A glutamate in a short loop stands out on this surface: an acidic side chain that a binder can meet with positive charge or hydrogen bonds. The target is a bacterial AraC-family transcriptional regulator, from a family known for binding DNA. The binder is a 71-residue miniprotein.

Target: MTSKPDQEQRLRDLKLLRKVKDRIDREYAQPLDVEALARGVHMSAGHLSREFRKAYGEPPYSYLMTRRVERAMTLLRRGDLSVTDICFAVGFGSLGTFSTRFSELVGMSPRVYRDKATSGGAGIPPCVSKQVTRPVRNREAKVPDPYIG

Starting binder: SFILPKFFGRILMRRFLNKVEKLPKDDKLEKKIKKAGKEALKEFKKEKGDDKAKDFEKKLKKIVDFHIKNR

Folding the sequences together gives this model.
């Protein structure tokens, strides 16, 4: 049984962890420095990492990478952007890092994933492939609308 | 498929966590958190099989307990 001051501290920490998670959810495509996020909630990077993992199952950097790769998969399935454009659109600073993280999480390169997703429908399990409905309200800025899609 | 092992569990965990965050703080909160956790585990087992669900279930149980205690 935890004491009342310990419980109050955990509640405060949970609120701070929510602020970090919410910022990652909103801004994953922006340059995010996890160490700066930790300072912004008055935690060391190590303390944030441990507490964030307890609450959300993975440390903040891993959470950030997962969100970026999920968005990248959505954009790759659309098929109207280059792999290079998608890499930077979802917040990676280099193609090398993007390719490595994508391959680790998805199990194939971004190029192979796009080719499978665009060449005949999804050969990708429905639980991983999001239901992408194509009335498109938010296409990428660099590619004109090629179709109703 | 090898696409699923790491990434799938994280997708399901995040969906569970987002669902929990939207639940109202009422006297049914604990029951609803547990129900959402059972649903996430059932979906994991459906796609990956019972053998591969051990680590996911252990992690999920810790996360469920955390949110029951701290919400």
């Amino acid at each position: 049984m935890t004491s009342k001051p310990d419980q109050e501290q955990r509640l405060r920490d949970l609120k701070l962890l929510r602020k970090v998670k919410d910022r990652i959810d909103r801004e994953y495509a922006q340059p995010l420095d996890v160490e700066a996020l930790a300072r912004g909630v008055h935690m060391s990077a190590g303390h944030l990492s441990r507490e964030f993992r307890k609450a959300y199952g993975e440390p903040p950097y891993s959470y950030l990478m997962t969100r970026r790769v999920e968005r990248a998969m959505t954009l790759l399935r659309r098929g109207d952007l280059s792999v290079t454009d998608i890499c930077f659109a979802v917040g990676f600073g280099s193609l090398g890092t993007f390719s490595t993280r994508f391959s680790e999480l998805v199990g194939m390169s971004p190029r192979v994933y796009r080719d499978k997703a665009t060449s005949g429908g999804a050969g990708i399990p429905p639980c991983v492939s999001k239901q992408v409905t194509r009335p498109v309200r938010n296409r990428e800025a660099k590619v004109p609308d090629p179709y109703i899609g | 498929s090898f696409i699923l092992p790491k990434f799938f569990g994280r997708i399901l965990m995040r969906r569970f966590l987002n669902k929990v965050e939207k639940l109202p703080k009422d006297d049914k909160l604990e029951k609803k958190i547990k129900k959402a956790g059972k649903e996430a585990l059932k979906e994991f087992k459906k796609e990956k099989g019972d053998d591969k669900a051990k680590d996911f279930e252990k992690k999920l149980k810790k996360i469920v307990d955390f949110h029951i205690k701290n919400r």

The glutamate is target E58. In the starting design, binder R10 on helix 1 pairs with it and also hydrogen-bonds to target S62. Next to it, binder F7 fills a mostly greasy patch made by target T66, V69, E70, M73 and L105. Further along helix 1, binder R14 reaches target E70, L17 rests on Y56, and E21 pairs with R18. Binder helix 3 adds F66, against target L14, K54 and A55. Structures and binding effects here all come from computation; none has been measured at the bench. Each mutant below is compared with the parent, the best design so far, which is at first the starting design.

## Mutant 1: positions 3, 7, 10 and 14

The mutations are I to L at position 3, F to P at position 7, R to I at position 10 and R to L at position 14. The predicted effect is strongly negative, and the parent stays. The model no longer finds a dependable placement for the binder, so there are no new contacts to read. In the parent, F7 fills the greasy patch, R10 pairs with target E58 and R14 pairs with target E70. Losing two positive charges that face acidic residues probably hurts, but the four mutations can't be separated.

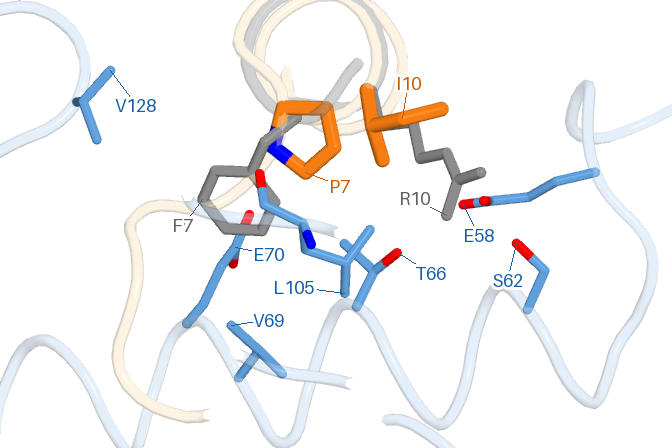
Binder F7P and R10I laid onto the parent's pose, with the old side chains gray, the new ones orange and target residues E58, S62, T66, V69, E70, L105 and V128 blue. The close-ups each come from a single predicted structure, whose polar contacts are dashed; the text goes by what most predictions agree on, which may be fewer bonds.

## Mutant 2: positions 22 and 63

K becomes A at position 22 and I becomes V at position 63. The predicted effect is positive, and this mutant becomes the parent. Position 22 has no lasting contact with the target before or after. On helix 3, residue 63 only grazes the target: I63 brushes R53 to G57, and the smaller V63 still brushes K54, A55 and G57. Elsewhere, binder F2 now rests on target M108 and Y113, and L4 on V106, while N18 loses its hydrogen bond to K21. These contacts don't show which mutation helps.

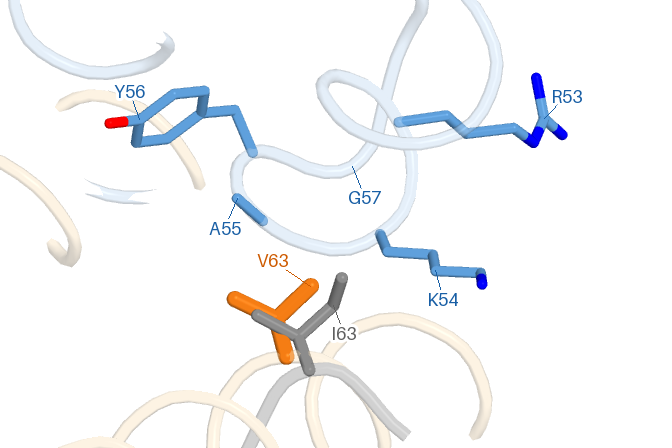
Binder I63V beside target R53, K54, A55, Y56 and G57.

## Mutant 3: positions 4 and 70

L becomes P at position 4 and N becomes Y at position 70. The predicted effect is neutral, and the parent stays. In the parent, L4 shares a backbone-to-backbone hydrogen bond with target V106 and rests on V106 and G107. P4 keeps only the contact with V106. At the other end, N70 gives up a hydrogen bond to target R10, and Y70 lies against target Q7 and R10 instead. The larger aromatic surface may offset what is lost, though the pair can't be untangled.

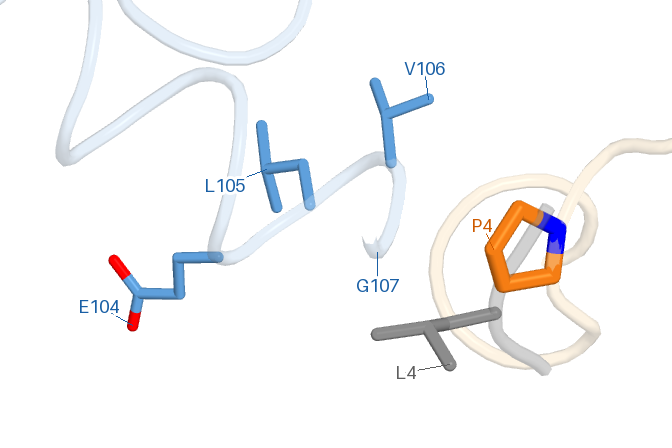
Binder L4P at the target strand of residues E104, L105, V106 and G107.

## Mutant 4: positions 3, 14, 17 and 63

The mutations are I to L at position 3, R to K at position 14, L to F at position 17 and V to I at position 63. The predicted effect is negative, and the parent stays. Yet the contacts look much the same. L3 still rests on target M73, and K14 keeps both the salt bridge with target E70 and the contact with Y63. F17 touches A55 as well as Y56, and I63 grazes the same stretch as before, plus Y56. The contacts don't explain the loss, and no single mutation can be blamed.

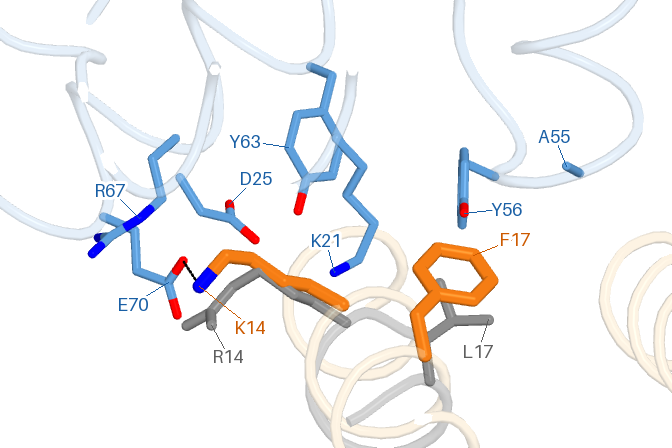
Binder R14K and L17F near target K21, D25, A55, Y56, Y63, R67 and E70.

## Mutant 5: positions 4, 17 and 59

L becomes N at position 4, L becomes T at position 17 and K becomes N at position 59. The predicted effect is positive, and this mutant becomes the parent. The side chain of N4 hydrogen-bonds to the backbone of target E104, while the backbone link to V106 remains. On helix 3, K59 had rested on G57; the side chain of N59 now hydrogen-bonds to that residue's backbone. T17 still touches Y56, and the neighboring binder E21 gains contact with it. Polar asparagine probably suits these exposed backbone sites, though the three mutations arrive together.

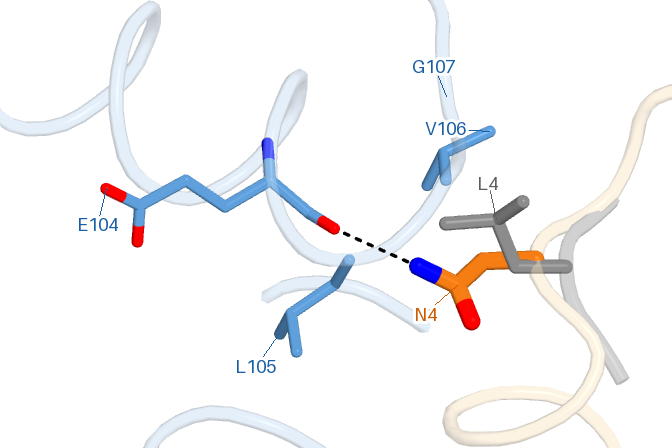
Binder L4N beside target E104, L105, V106 and G107.

## Mutant 6: positions 10, 15 and 47

R becomes Q at position 10, R becomes L at position 15 and E becomes M at position 47. The predicted effect is neutral, and the parent stays. Q10 loses the salt bridge with target E58 but hydrogen-bonds to E58, S62 and T66. R15 had rested on target C127, and L15 holds nothing steadily. Position 47 has no lasting contact either way. Glutamine's polarity probably makes up for much of the lost charge here.

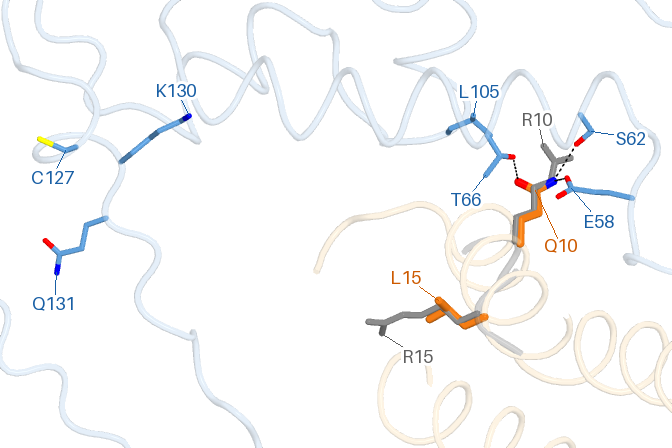
Binder R10Q and R15L among target E58, S62, T66, L105, C127, K130 and Q131.

## Mutant 7: positions 11, 28, 37 and 43

The mutations are I to L at position 11, K to L at position 28, G to A at position 37 and E to Q at position 43. The predicted effect is positive, and this mutant becomes the parent. L11 keeps its contact with target E70 and drops V128. The other three sit on helix 2, without steady contact with the target. The clearest gain is at unchanged R14, which adds a salt bridge with target D25 and a hydrogen bond to Y63. A second acidic partner may help, but nothing shows which mutation is responsible.

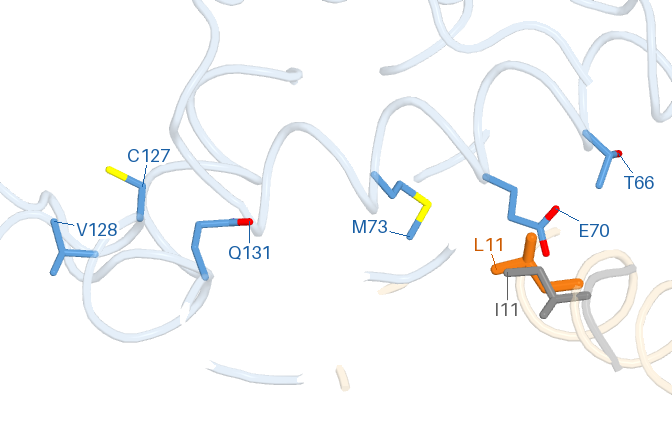
Binder I11L near target T66, E70, M73, C127, V128 and Q131.

## Mutant 8: positions 14, 18 and 21

R becomes E at position 14, N becomes D at position 18 and E becomes D at position 21. The predicted effect is negative, and the parent stays. R14 had paired with target D25 and E70; E14 pairs with R67 but sits close to E58 and E70. D18 gains salt bridges with K21, R134 and R137, while D21 keeps K21 and loses its pairing with R18. Placing negative charge among acidic residues is a likely cost at position 14, and the new salt bridges don't rescue the mutant.

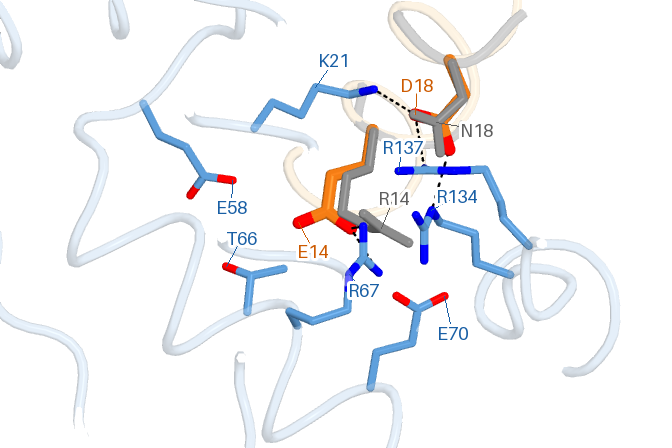
Binder R14E and N18D with target K21, E58, T66, R67, E70, R134 and R137.

## Mutant 9: positions 10, 21, 63 and 66

The mutations are R to S at position 10, E to I at position 21, V to F at position 63 and F to K at position 66. The predicted effect is strongly negative, and the parent stays. The binder loses any settled placement in the model. In the parent, R10 holds E58, E21 pairs with target R18 and K21, and F66 covers L14, K54 and A55. Isoleucine cannot supply the negative charge of E21, a plausible part of the loss, but four changes at once leave the shares unknown.

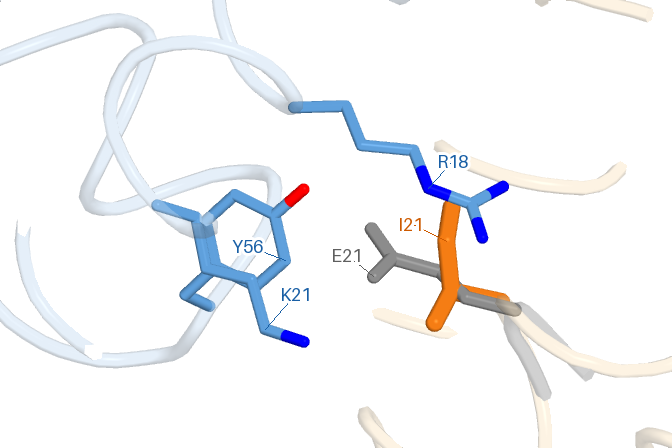
Binder E21I laid onto the parent's pose, facing target R18, K21 and Y56.

## Mutant 10: positions 10, 11, 59 and 69

The mutations are R to Q at position 10, L to F at position 11, N to L at position 59 and K to Y at position 69. The predicted effect is strongly negative, and the parent stays. Q10 still hydrogen-bonds to E58 but no longer to S62 or T66. F11 leaves E70 for V128 and Q131, and L59 swaps a hydrogen bond to the G57 backbone for simple contact. R14 also loses D25. The bulk of F11 may shift the helix's contacts, but the mutations can't be separated.

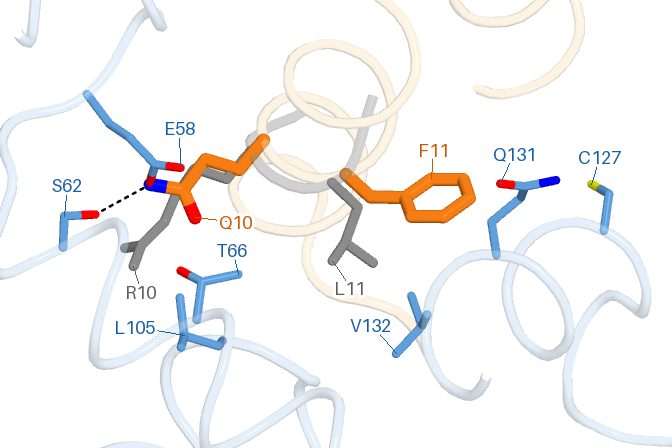
Binder R10Q and L11F among target E58, S62, T66, L105, C127, Q131 and V132.

## Mutant 11: positions 2, 7, 10 and 69

The mutations are F to L at position 2, F to H at position 7, R to H at position 10 and K to R at position 69. The predicted effect is strongly negative, and the parent stays. F7 had touched T66, V69, L105 and V106; H7 keeps only L105. H10 still reaches E58 but loses its salt bridge and its bonds to S62 and T66. L2 stays on M108. The more polar histidine probably suits the greasy patch poorly, though position 10 changes too.

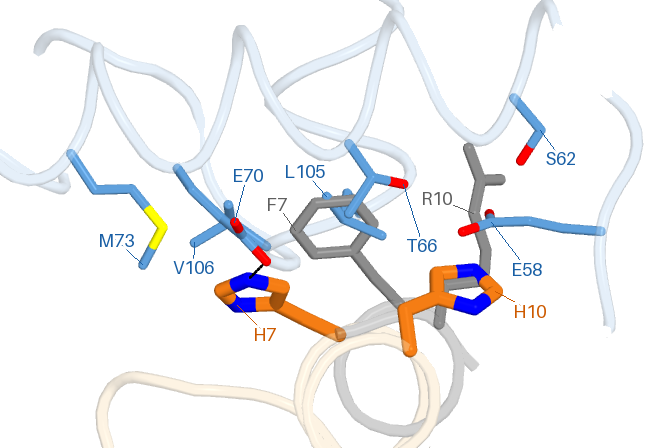
Binder F7H and R10H near target E58, S62, T66, E70, M73, L105 and V106.

## Mutant 12: positions 21 and 28

E becomes D at position 21 and L becomes K at position 28. The predicted effect is neutral, and the parent stays. D21 keeps its salt bridges with target R18 and K21 and its hydrogen bond to Y56, losing only some packing and a backbone hydrogen bond to R18. Position 28 touches nothing on the target either way. Retained negative charge probably explains the tolerance at position 21.

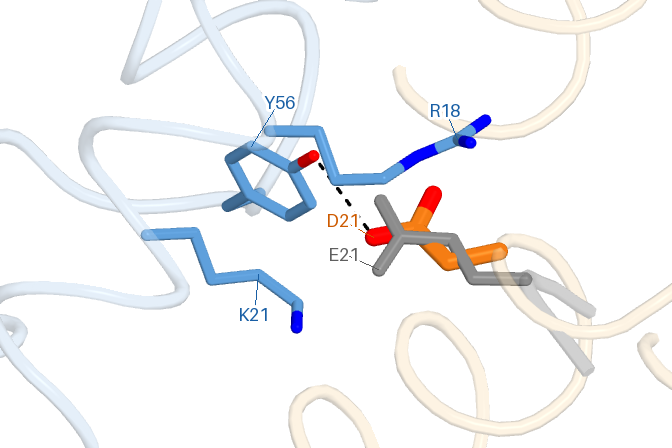
Binder E21D facing target R18, K21 and Y56.

## Mutant 13: positions 7 and 69

F becomes A at position 7 and K becomes L at position 69. The predicted effect is strongly negative, and the parent stays. A7 touches only L105, giving up T66, V69 and V106. K69 merely grazes target R10, and L69 has no steady contact. N4 also loses its hold on V106. The small alanine probably leaves the greasy patch underfilled, with a minor share possible from position 69.

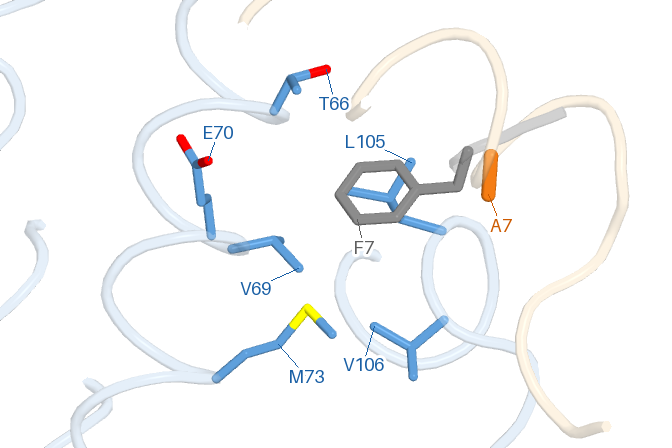
Binder F7A at target T66, V69, E70, M73, L105 and V106.

## Mutant 14: positions 2, 7 and 69

F becomes L at position 2, F becomes V at position 7 and K becomes Y at position 69. The predicted effect is strongly negative, and the parent stays. V7, though greasy, also keeps only L105. L2 gains K116 and I124 beside M108, and Y69 gains target T2 and R10, yet these additions don't compensate. Valine is probably too small to replace phenylalanine's broad contact.

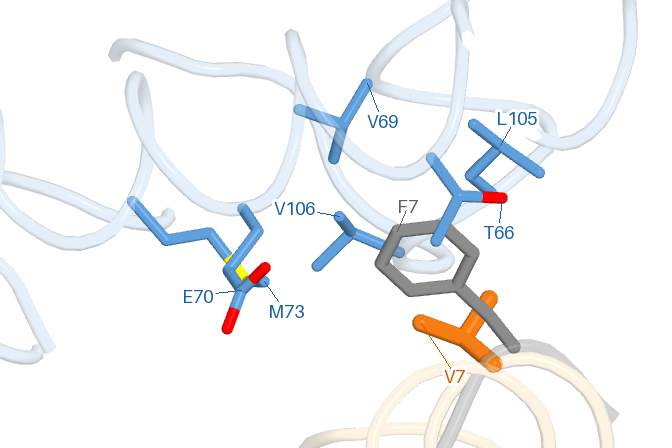
Binder F7V at target T66, V69, E70, M73, L105 and V106.

## Mutant 15: positions 10 and 71

R becomes K at position 10 and R becomes S at position 71. The predicted effect is neutral, and the parent stays. K10 keeps the salt bridge with E58 and a hydrogen bond to S62, losing T66. R71 only grazes target L11, and S71 loses even that. Lysine's matching positive charge probably preserves most of what position 10 does.

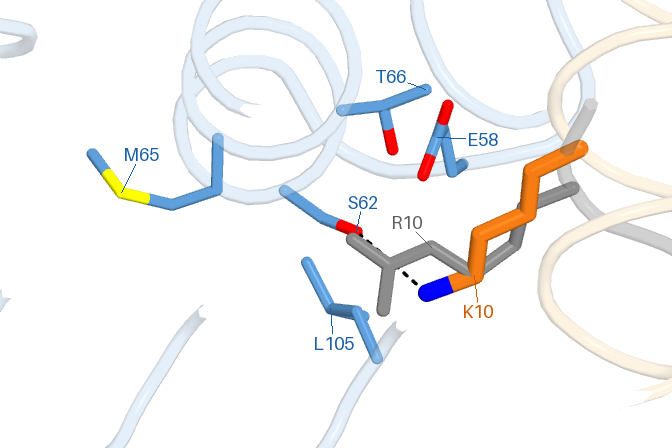
Binder R10K with target E58, S62, M65, T66 and L105.

## Mutant 16: positions 11 and 71

L becomes Y at position 11 and R becomes F at position 71. The predicted effect is negative, and the parent stays. Y11 leaves E70 for Y147, while the backbone of F71 hydrogen-bonds to target Q7. R14 loses both D25 and Y63. The larger aromatic ring at position 11 may disturb its surroundings, though F71 could contribute.

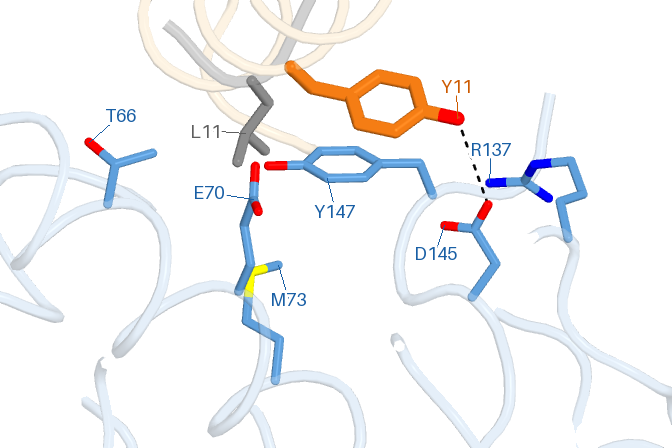
Binder L11Y near target T66, E70, M73, R137, D145 and Y147.

## Mutant 17: positions 2, 17 and 21

F becomes L at position 2, T becomes V at position 17 and E becomes D at position 21. The predicted effect is neutral, and the parent stays. L2 moves from M108 to K116, V17 still rests on Y56, and D21 keeps both salt bridges while losing Y56. Similar size at position 17 and the same charge at position 21 probably make these swaps mild.

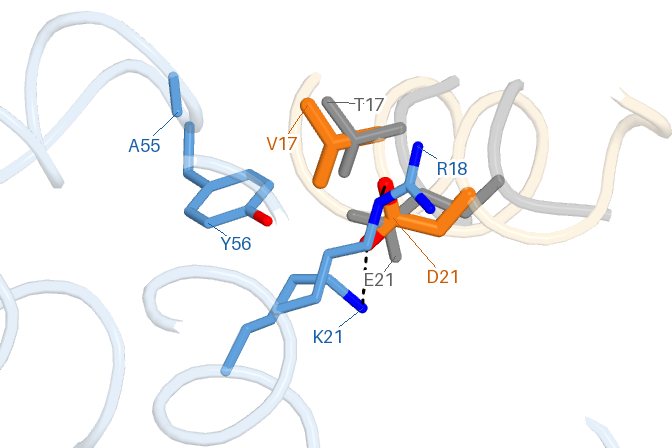
Binder E21D and T17V beside target R18, K21, A55 and Y56.

## The overall best

The best design is the parent set by mutant 7, carrying the mutations of mutants 2, 5 and 7. Against the starting design, its predicted effect is strongly positive.

Final binder: SFINPKFFGRLLMRRFTNKVEALPKDDLLEKKIKKAAKEALKQFKKEKGDDKAKDFEKNLKKVVDFHIKNR

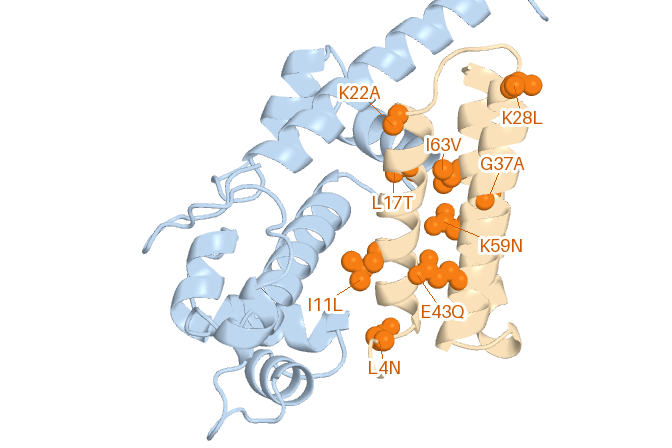
The whole final complex, with the target pale blue, the binder pale orange and the side chains that differ from the start shown as orange spheres.

## What this target wants

The predictions favor a phenylalanine at binder position 7, filling the patch around target T66, V69, L105 and V106. Proline, histidine, alanine and valine all come with large predicted losses, always alongside other mutations. Position 10 wants a long polar side chain for E58: arginine or lysine serves, and glutamine can, though it also appears in one poor combination. Isoleucine, serine and histidine appear only in strongly negative mutants.

Position 14 favors arginine, facing D25 and E70; acid there looks unwise, and lysine remains unresolved. Position 21 wants negative charge for R18 and K21, from glutamate or, in most backgrounds, aspartate. Leucine suits position 11 better than the bulkier aromatics tried. Threonine or valine is accepted at position 17 against Y56.

At the edges, asparagine at positions 4 and 59 suits the target's exposed backbone, and F66 is best left in place, although its one replacement came in a crowded mutant. Position 2 tolerates leucine when F7 is intact. Above all, the predictions advise against shrinking F7, putting acid near E58 and E70, or trusting new contacts to repay the loss of central ones.